Our target is the bactofilin-family protein CcmA from Desulfovibrionales.

Target sequence: MARDEINAFLGSGTDYQGKLNFQGAVRIDGNFNGEVESEGTLVVGREAKVEGVLRVGQLVLSGRVTGEVYAAEKAVLHKTANLQGNLVTPTLVVEEGAVLEGRVTMSSSSSSATETETEEIS

Starting binder sequence: QKKKSLPFTLEFTKKDFDRLVNAEDDDEVEAFFERKLKAIYKHAEENEDEGEEIVVDALRNIKVLANLYEQVLEARKKKKKKKKQ

A model of the two together, with the target as the first chain:
Amino acid sequence: MARDEINAFLGSGTDYQGKLNFQGAVRIDGNFNGEVESEGTLVVGREAKVEGVLRVGQLVLSGRVTGEVYAAEKAVLHKTANLQGNLVTPTLVVEEGAVLEGRVTMSSSSSSATETETEEIS
Amino acid sequence: QKKKSLPFTLEFTKKDFDRLVNAEDDDEVEAFFERKLKAIYKHAEENEDEGEEIVVDALRNIKVLANLYEQVLEARKKKKKKKKQ
């Protein structure tokens, strides 16, 4: 019954480039450049610097993110958070002190413009 | 009485957005954002003892609020363009 377990941890001092797919929760405290895809929770620690495209269920941000963020359920920007770029989420919570520069789109899904959905099954 | 001081937060949801976009009166939209703005100022005044960082924090919240306000206004303009009367 450990629902809030961190499945992986990218510690301070790490420098990673690539694509990260996960379930559950992942915490990043180092540097990351690339793409993140998950239905779970991404926690970006206070000293973390993340650049790229983040497609997650929930984002909990205390560090720096630059790029595009799609948080399908919720985005929480803590006091030390710095988000630059675009954020798409149906629920935004911003603590005093957080920096958000760029466009915020209030949407209940991962796409705000058009959805291409294939209803046909082979 | 509480030893647990919660950080001040600005919360904005799709439900809030949709309500404001569909409001008939511009005064309703202005009142919503004015209330949020006043809450930010009140929190900063009540915590003045925390030094000048509280002022900077308040300004950052105001910038987020302004960003949201602009997006509501854009959406309302698009809606008026679709329906004139």
């Amino acid at each position: 019954m450990a629902r809030d377990e961190i499945n992986a941890f990218l510690g301070s001092g790490t420098d990673y480039q690539g694509k990260l797919n996960f379930q559950g929760a992942v915490r990043i405290d180092g540097n990351f450049n690339g793409e993140v895809e998950s239905e779970g929770t991404l926690v970006v620690g206070r000293e973390a610097k993340v650049e790229g495209v983040l497609r997650v269920g929930q984002l909990v941000l205390s560090g720096r993110v630059t790029g595009e963020v799609y948080a399908a359920e919720k985005a929480v920007l803590h006091k030390t958070a710095n988000l630059q770029g675009n954020l798409v989420t149906p629920t935004l919570v911003v603590e005093e002190g957080a920096v958000l520069e760029g466009r915020v789109t209030m949407s209940s899904s991962s796409s705000s413009a058009t959805e291409t959905e294939t209803e046909e099954i082979s | 009485q509480k030893k647990k001081s919660l950080p001040f937060t600005l919360e904005f949801t799709k439900k809030d957005f949709d309500r404001l976009v569909n409001a008939e009166d511009d005064d309703e939209v202005e009142a919503f954002f004015e209330r949020k703005l006043k809450a930010i100022y009140k929190h900063a005044e009540e915590n003045e003892d925390e030094g000048e960082e509280i002022v900077v924090d308040a300004l950052r919240n105001i910038k987020v609020l302004a960003n949201l306000y602009e997006q509501v206004l854009e959406a309302r303009k698009k809606k008026k363009k679709k329906k004139k009367q």

Every structure and effect you will meet here comes from structure prediction, and none from a binding experiment.

## T13M

According to the prediction, the T13M mutant binds worse than the starting sequence, which is our working design. Thr13, on the binder's strand, only grazes the target's Pro90, Thr91 and Met106. The longer methionine settles against target Thr91, but that closer contact evidently doesn't pay, and we keep threonine.

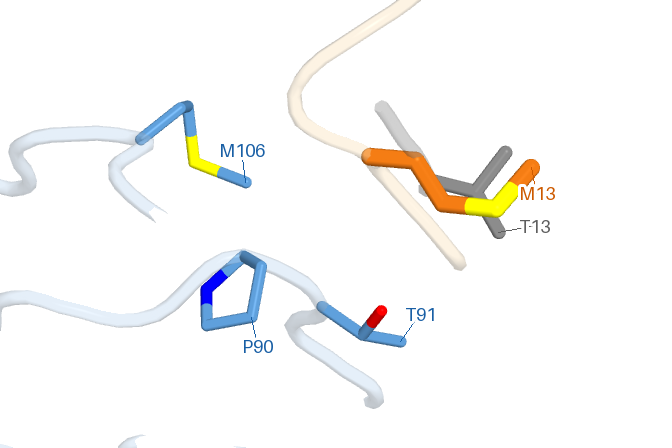
T13M near target Pro90, Thr91 and Met106, with the old side chain gray, the new one orange and target residues blue. Each close-up shows one of several predicted models, with close polar atoms joined by dashes; the text follows the consensus of the predictions, so the two can differ.

## H43Y

Modeling suggests that with H43Y the binder loses affinity. His43, in its second helix, hydrogen-bonds to the target's Glu96, whereas tyrosine merely rests against it. Some contacts form elsewhere, but binder Thr9 leaves target Val93 and Glu95, and binder Asp57 loses its salt bridge to target Lys79. The larger ring may be unsettling its surroundings, so histidine stays.

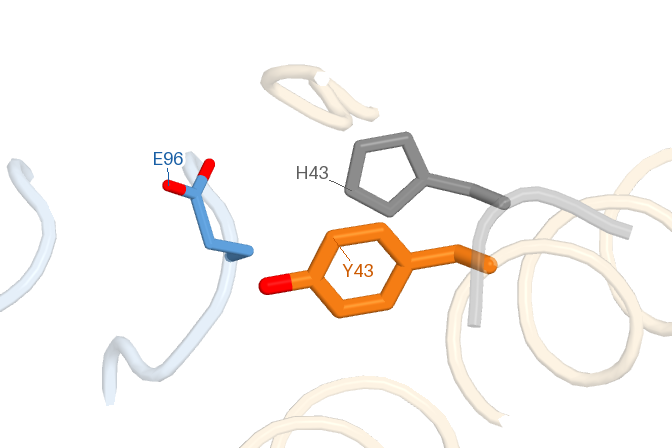
H43Y beside target Glu96.

## T13L

Set against the working design, T13L comes out worse in the prediction. Leucine, like methionine, leans on the target's Thr91, while the binder's Phe12 shifts from target Met106 toward Leu92. Both larger, greasier replacements have now failed to help, perhaps because threonine's small, branched side chain suits a strand so well.

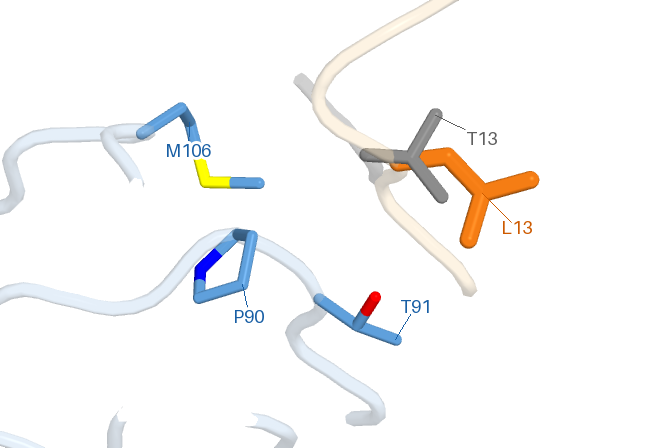
T13L near target Pro90, Thr91 and Met106.

## N67L

N67L, in the binder's third helix, is predicted to strengthen binding. Asparagine hydrogen-bonds to the backbone of the target's Gly102. Leucine gives that up to sit against target Leu100, which the binder's Val64 now reaches too. A small hydrophobic cluster seems to be worth more here than the polar bond, and this mutant becomes the working design.

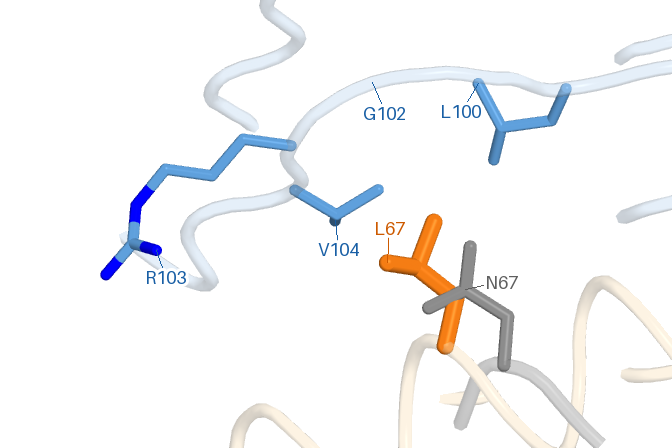
N67L with target Leu100, Gly102, Arg103 and Val104.

## F12L

Next we examine F12L, and the computed result is a large loss relative to the working design. Leucine keeps this strand position's backbone hydrogen bond to the target's Leu92 and still meets target Met106. Farther off, binder Arg60 loses its hydrogen bond to target Gly97. Those changes hardly account for the drop, though leucine may fill the space less fully than the ring.

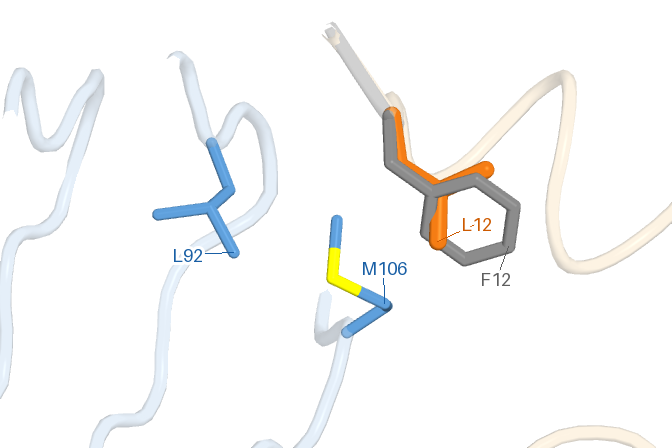
F12L with target Leu92 and Met106.

## V64E

In the model, V64E appears to compromise binding severely. Val64, on the binder's third helix, lies against the target's Val94 and Leu100. With glutamate, the binder can't be placed reliably, so we have no new contacts to read. The likely trouble is the cost of burying a charge among hydrophobic side chains.

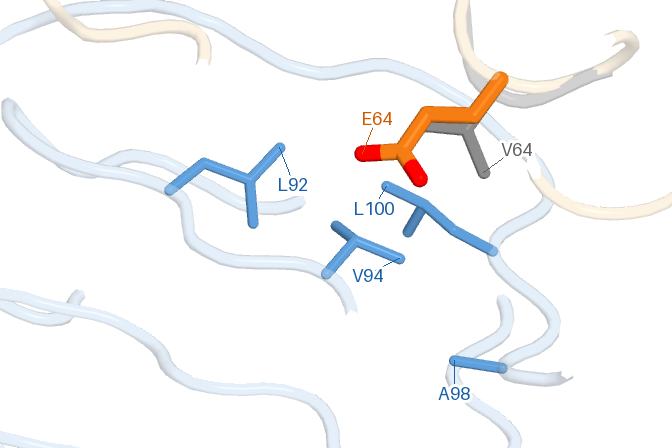
V64E laid onto the earlier design's pose, with target Leu92, Val94, Ala98 and Leu100.

## P7K/K14R/V64L

The prediction has P7K/K14R/V64L binding far worse than the working design. Lys7, in a binder loop, gains a salt bridge to the target's Glu95. Arg14, in the first helix, trades some contact with target Pro90 for a hydrogen bond to the backbone of target Met106. Leu64 keeps valine's partners, and binder Arg60 loses its bond to target Gly97. We can't single out a culprit, but notice that new polar bonds don't guarantee a gain.

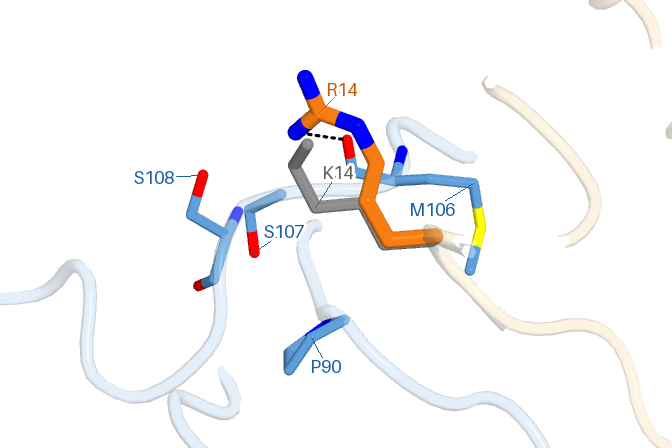
K14R with target Pro90, Met106, Ser107 and Ser108.

## T9I

With T9I, modeling suggests that the binder gains affinity. Both residues lie against the target's Glu95, and the binder's neighboring Phe8 picks up a further backbone hydrogen bond to target Glu96. Isoleucine keeps the branching that strands favor and offers more nonpolar surface, which may steady this stretch. We carry it forward.

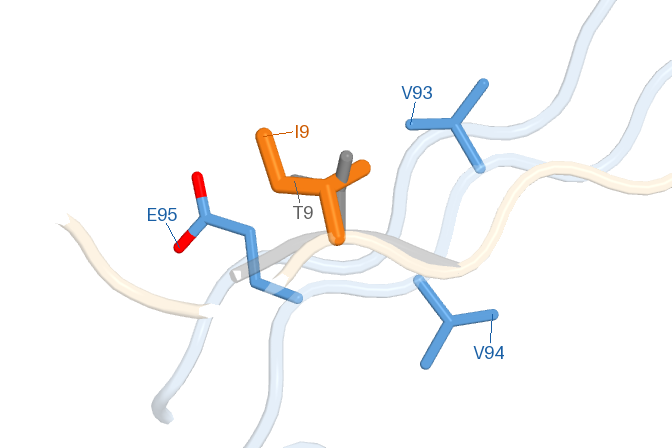
T9I with target Val93, Val94 and Glu95.

## E53I

Compared with the updated working design, E53I is computed to bind worse. Glu53, in the binder's third helix, forms a salt bridge with the target's Lys79, while isoleucine finds no lasting partner. Binder Phe8 also loses its added bond to target Glu96. An acid plausibly suits the approach to this lysine, and we keep it.

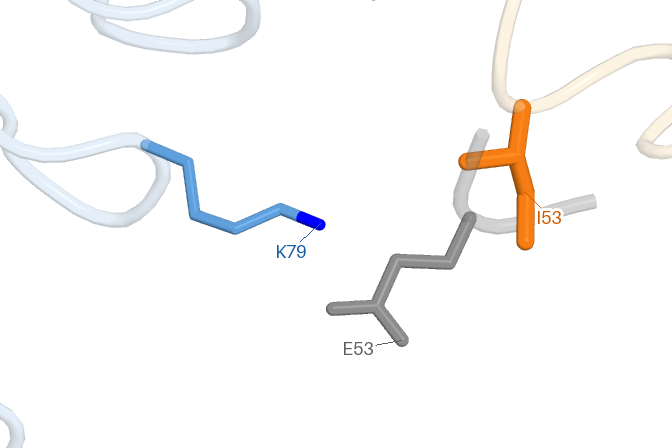
E53I near target Lys79.

## F12M

F12M in the binder is expected to weaken binding. Methionine preserves the backbone bond to the target's Leu92 and the contact with target Met106, so the partners alone don't explain it. Taken with the leucine result, this suggests that phenylalanine's broad, rigid ring matters beyond being hydrophobic.

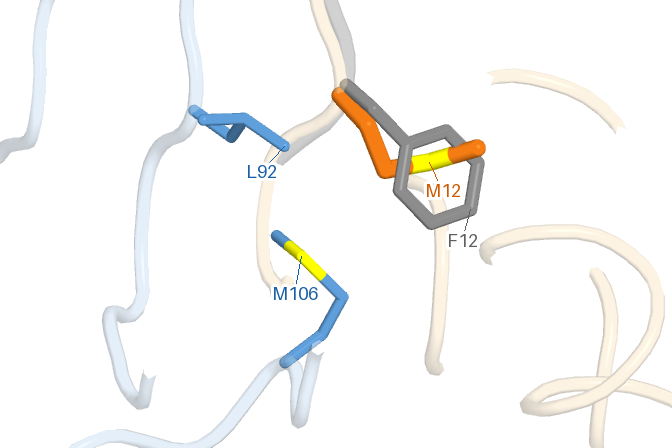
F12M with target Leu92 and Met106, the old binder laid onto the new pose.

## F8R/F17L/E74Q

For F8R/F17L/E74Q, the predicted result is a large loss. Arg8, in the binder's loop, stays with the target's Glu96, minus the added hydrogen bond. Leu17, in the first helix, still touches target Met106, but Gln74, in the third, loses the salt bridge to target Arg103. Binder Val64 and Leu68 also part from target Leu100 and Val104. This loosened hydrophobic contact may matter, though we can't assign it to one mutation.

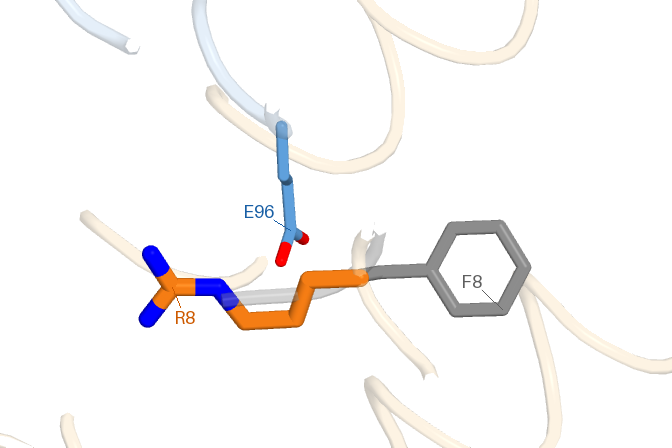
F8R beside target Glu96.

## F12Y/I54H/E74Q

Going by the model, F12Y/I54H/E74Q appears to impair binding. The binder's Tyr12 keeps phenylalanine's contacts with target Leu92 and Met106. In the third helix, His54 gives up isoleucine's faint touch on target Glu96, and Gln74 again lacks the bridge to target Arg103. Binder Phe8 also lies less closely against that glutamate. Any of these mutations could contribute, so tyrosine's own effect remains open.

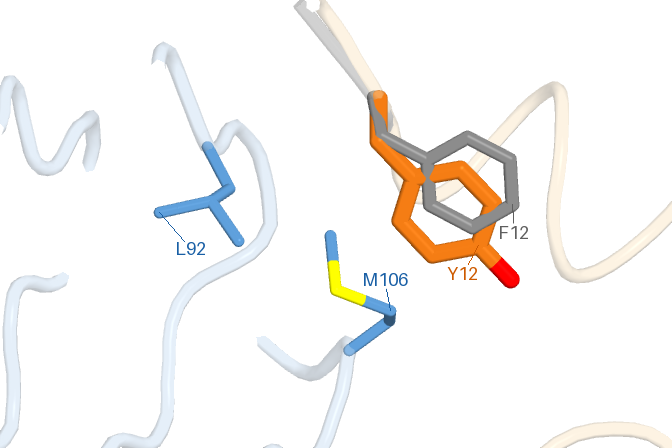
F12Y with target Leu92 and Met106.

## F8L/H43N/L67Q

According to the prediction, F8L/H43N/L67Q binds far worse, and its placement is too uncertain to give contacts. In the working design, binder Phe8 and His43 both engage the target's Glu96, while binder Leu67 covers target Leu100. Making position 67 polar again plausibly undoes our earlier gain, but the other mutations may share the blame.

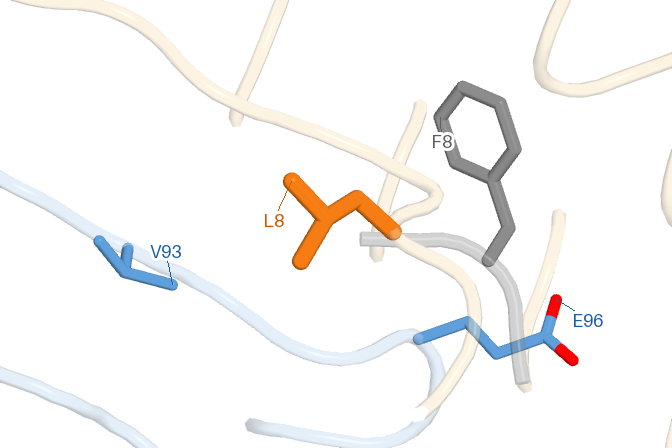
F8L laid onto the earlier design's pose, with target Val93 and Glu96.

## F8Y

Modeling suggests that with F8Y the binder retains about the same affinity. Tyrosine still rests on the target's Glu96 and pairs with its backbone. The added hydrogen bond disappears at no evident cost, so we shouldn't lean on that bond to explain earlier results. Either ring seems to serve, and phenylalanine stays.

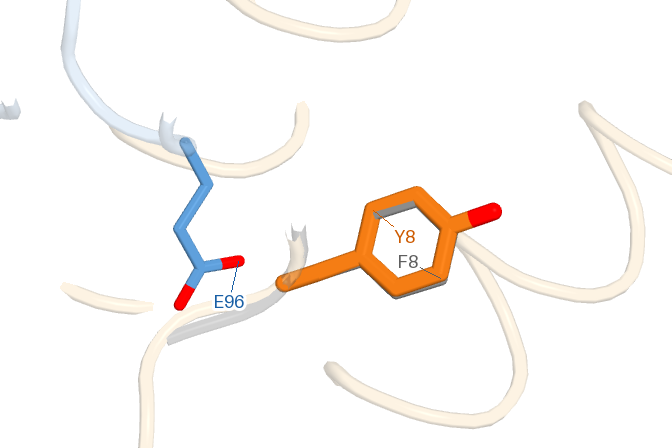
F8Y beside target Glu96, the old binder laid onto the new pose.

## V55F/N61I/K77E

Against the working design, V55F/N61I/K77E comes out better in the prediction. All three sit in the binder's third helix, but positions 55 and 77 make no consistent target contact before or after. Asn61 meets the target's Glu96, and isoleucine reaches target Val94 as well. That extra hydrophobic contact is the most visible explanation, though it isn't tested alone. All three mutations go forward.

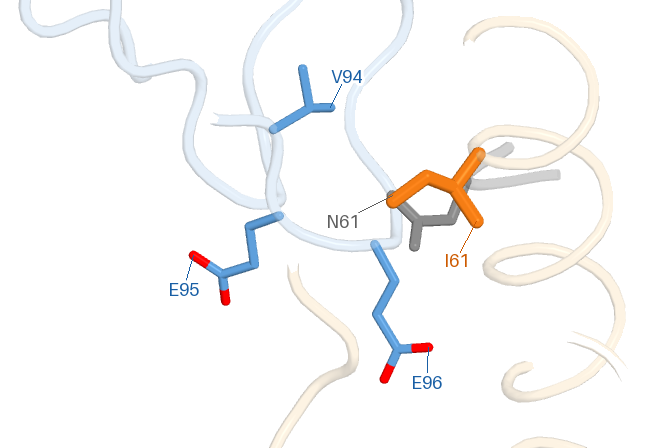
N61I with target Val94, Glu95 and Glu96.

## I61R

I61R in the binder is predicted to weaken binding greatly. Arginine stays beside the target's Glu96 but loses target Val94. Binder His43 regains a hydrogen bond to that glutamate, while binder Pro7 drops away from it and binder Asp57 loses its bridge to target Lys79. Despite the nearby acid, this spot seems to prefer a compact hydrophobe to a long, charged chain.

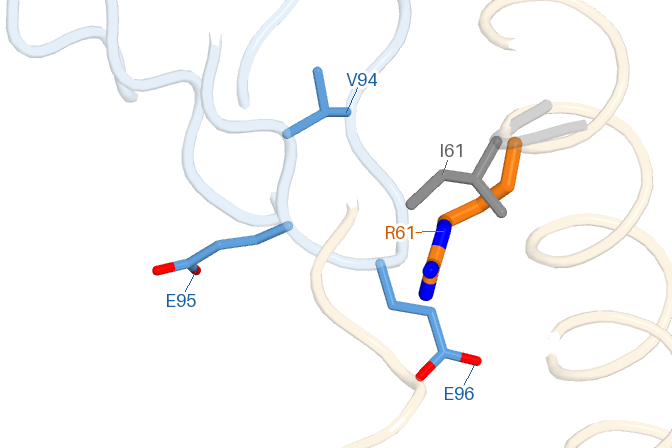
I61R with target Val94, Glu95 and Glu96.

## L68D

When we examine L68D, the computed result is a loss relative to the working design. Leu68, on the binder's third helix, nestles against the target's Val104. The shorter aspartate abandons that contact and only skims target Leu92. As at position 64, an acid seems poorly matched to a nonpolar surface.

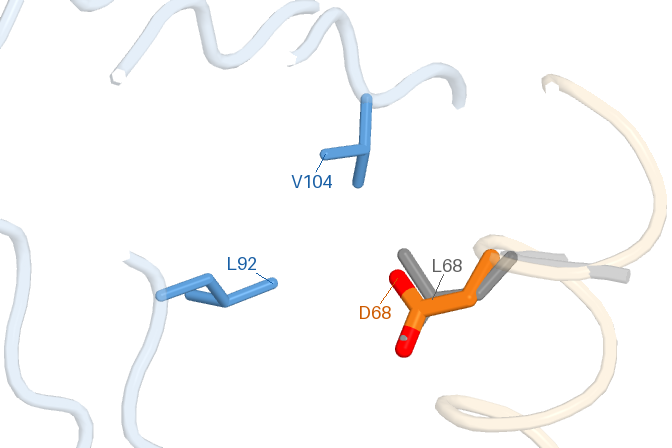
L68D with target Leu92 and Val104.

## Q1N

In the model, Q1N appears to be neutral. Neither amide has a lasting contact with the target from the binder's N-terminal loop, so little change is what we would expect. The working design stands.

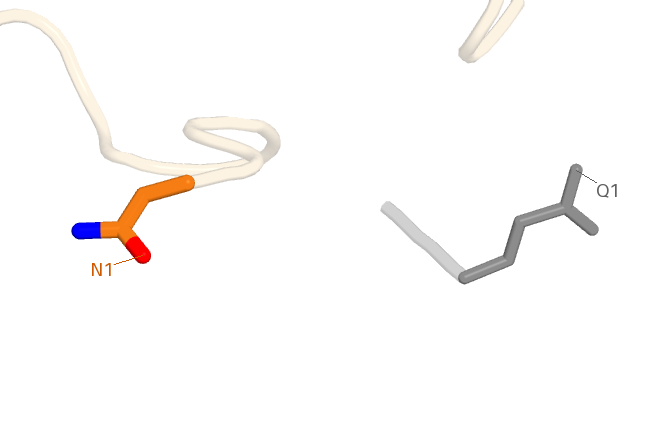
Q1N with the old binder laid onto the new pose and no target residue close enough to draw.

## K2N/F32Y/K63R

The prediction has K2N/F32Y/K63R binding about as well as the working design. Binder positions 2, in the loop, and 32, in the second helix, don't engage the target. In the third helix, Arg63 preserves lysine's salt bridge to the target's Glu101, suggesting that either positive side chain will do. We adopt none of these mutations.

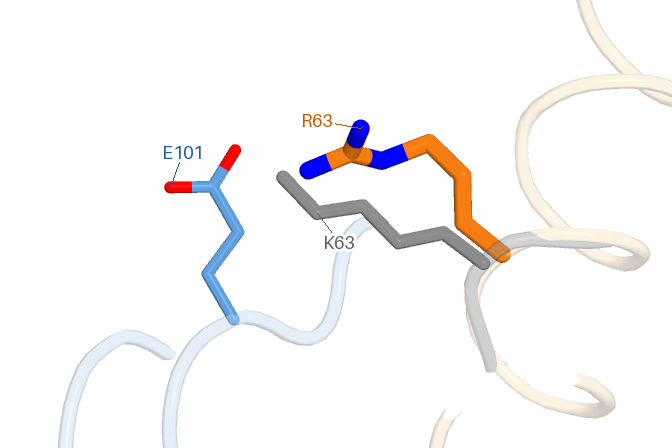
K63R beside target Glu101.

## What the predictions favor

The best design overall carries T9I/V55F/N61I/N67L/K77E. It is predicted to bind far better than the starting design, and its interface is modeled with confidence.

Final binder sequence: QKKKSLPFILEFTKKDFDRLVNAEDDDEVEAFFERKLKAIYKHAEENEDEGEEIFVDALRIIKVLALLYEQVLEAREKKKKKKKQ

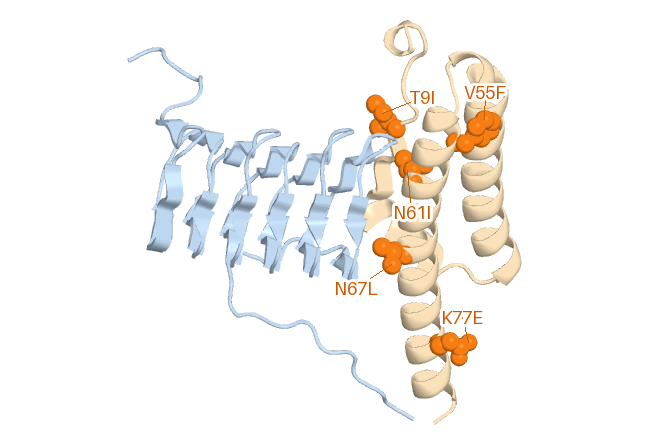
The whole final complex, with the target pale blue, the binder pale orange and side chains that differ from the start shown as orange spheres.

So what does this target want? First, the predictions favor backbone pairing along its edge, with binder residues 8, 10, 12 and 14 bonding to target Glu96, Val94, Leu92 and Pro90. On the binder's side, they prefer an aromatic ring at 8, isoleucine at 9, threonine at 13, and phenylalanine at 12, which joins Phe17 against target Met106.

Second, they favor a hydrophobic helix face, with binder Ile61, Val64, Leu67 and Leu68 covering target Val94, Leu100 and Val104. Charges belong around that patch: binder Asp57 toward target Lys79, and lysine or arginine at binder position 63 toward target Glu101. Binder Arg60 adds a hydrogen bond to the backbone of target Gly97. Binder His43 and Glu53 also fare better than the replacements tried, although neither holds a steady contact in the final model.

The predictions argue against charges at binder positions 61, 64 and 68, leucine or methionine at 12 and 13, and counting on a new polar bond to make up for disturbed packing.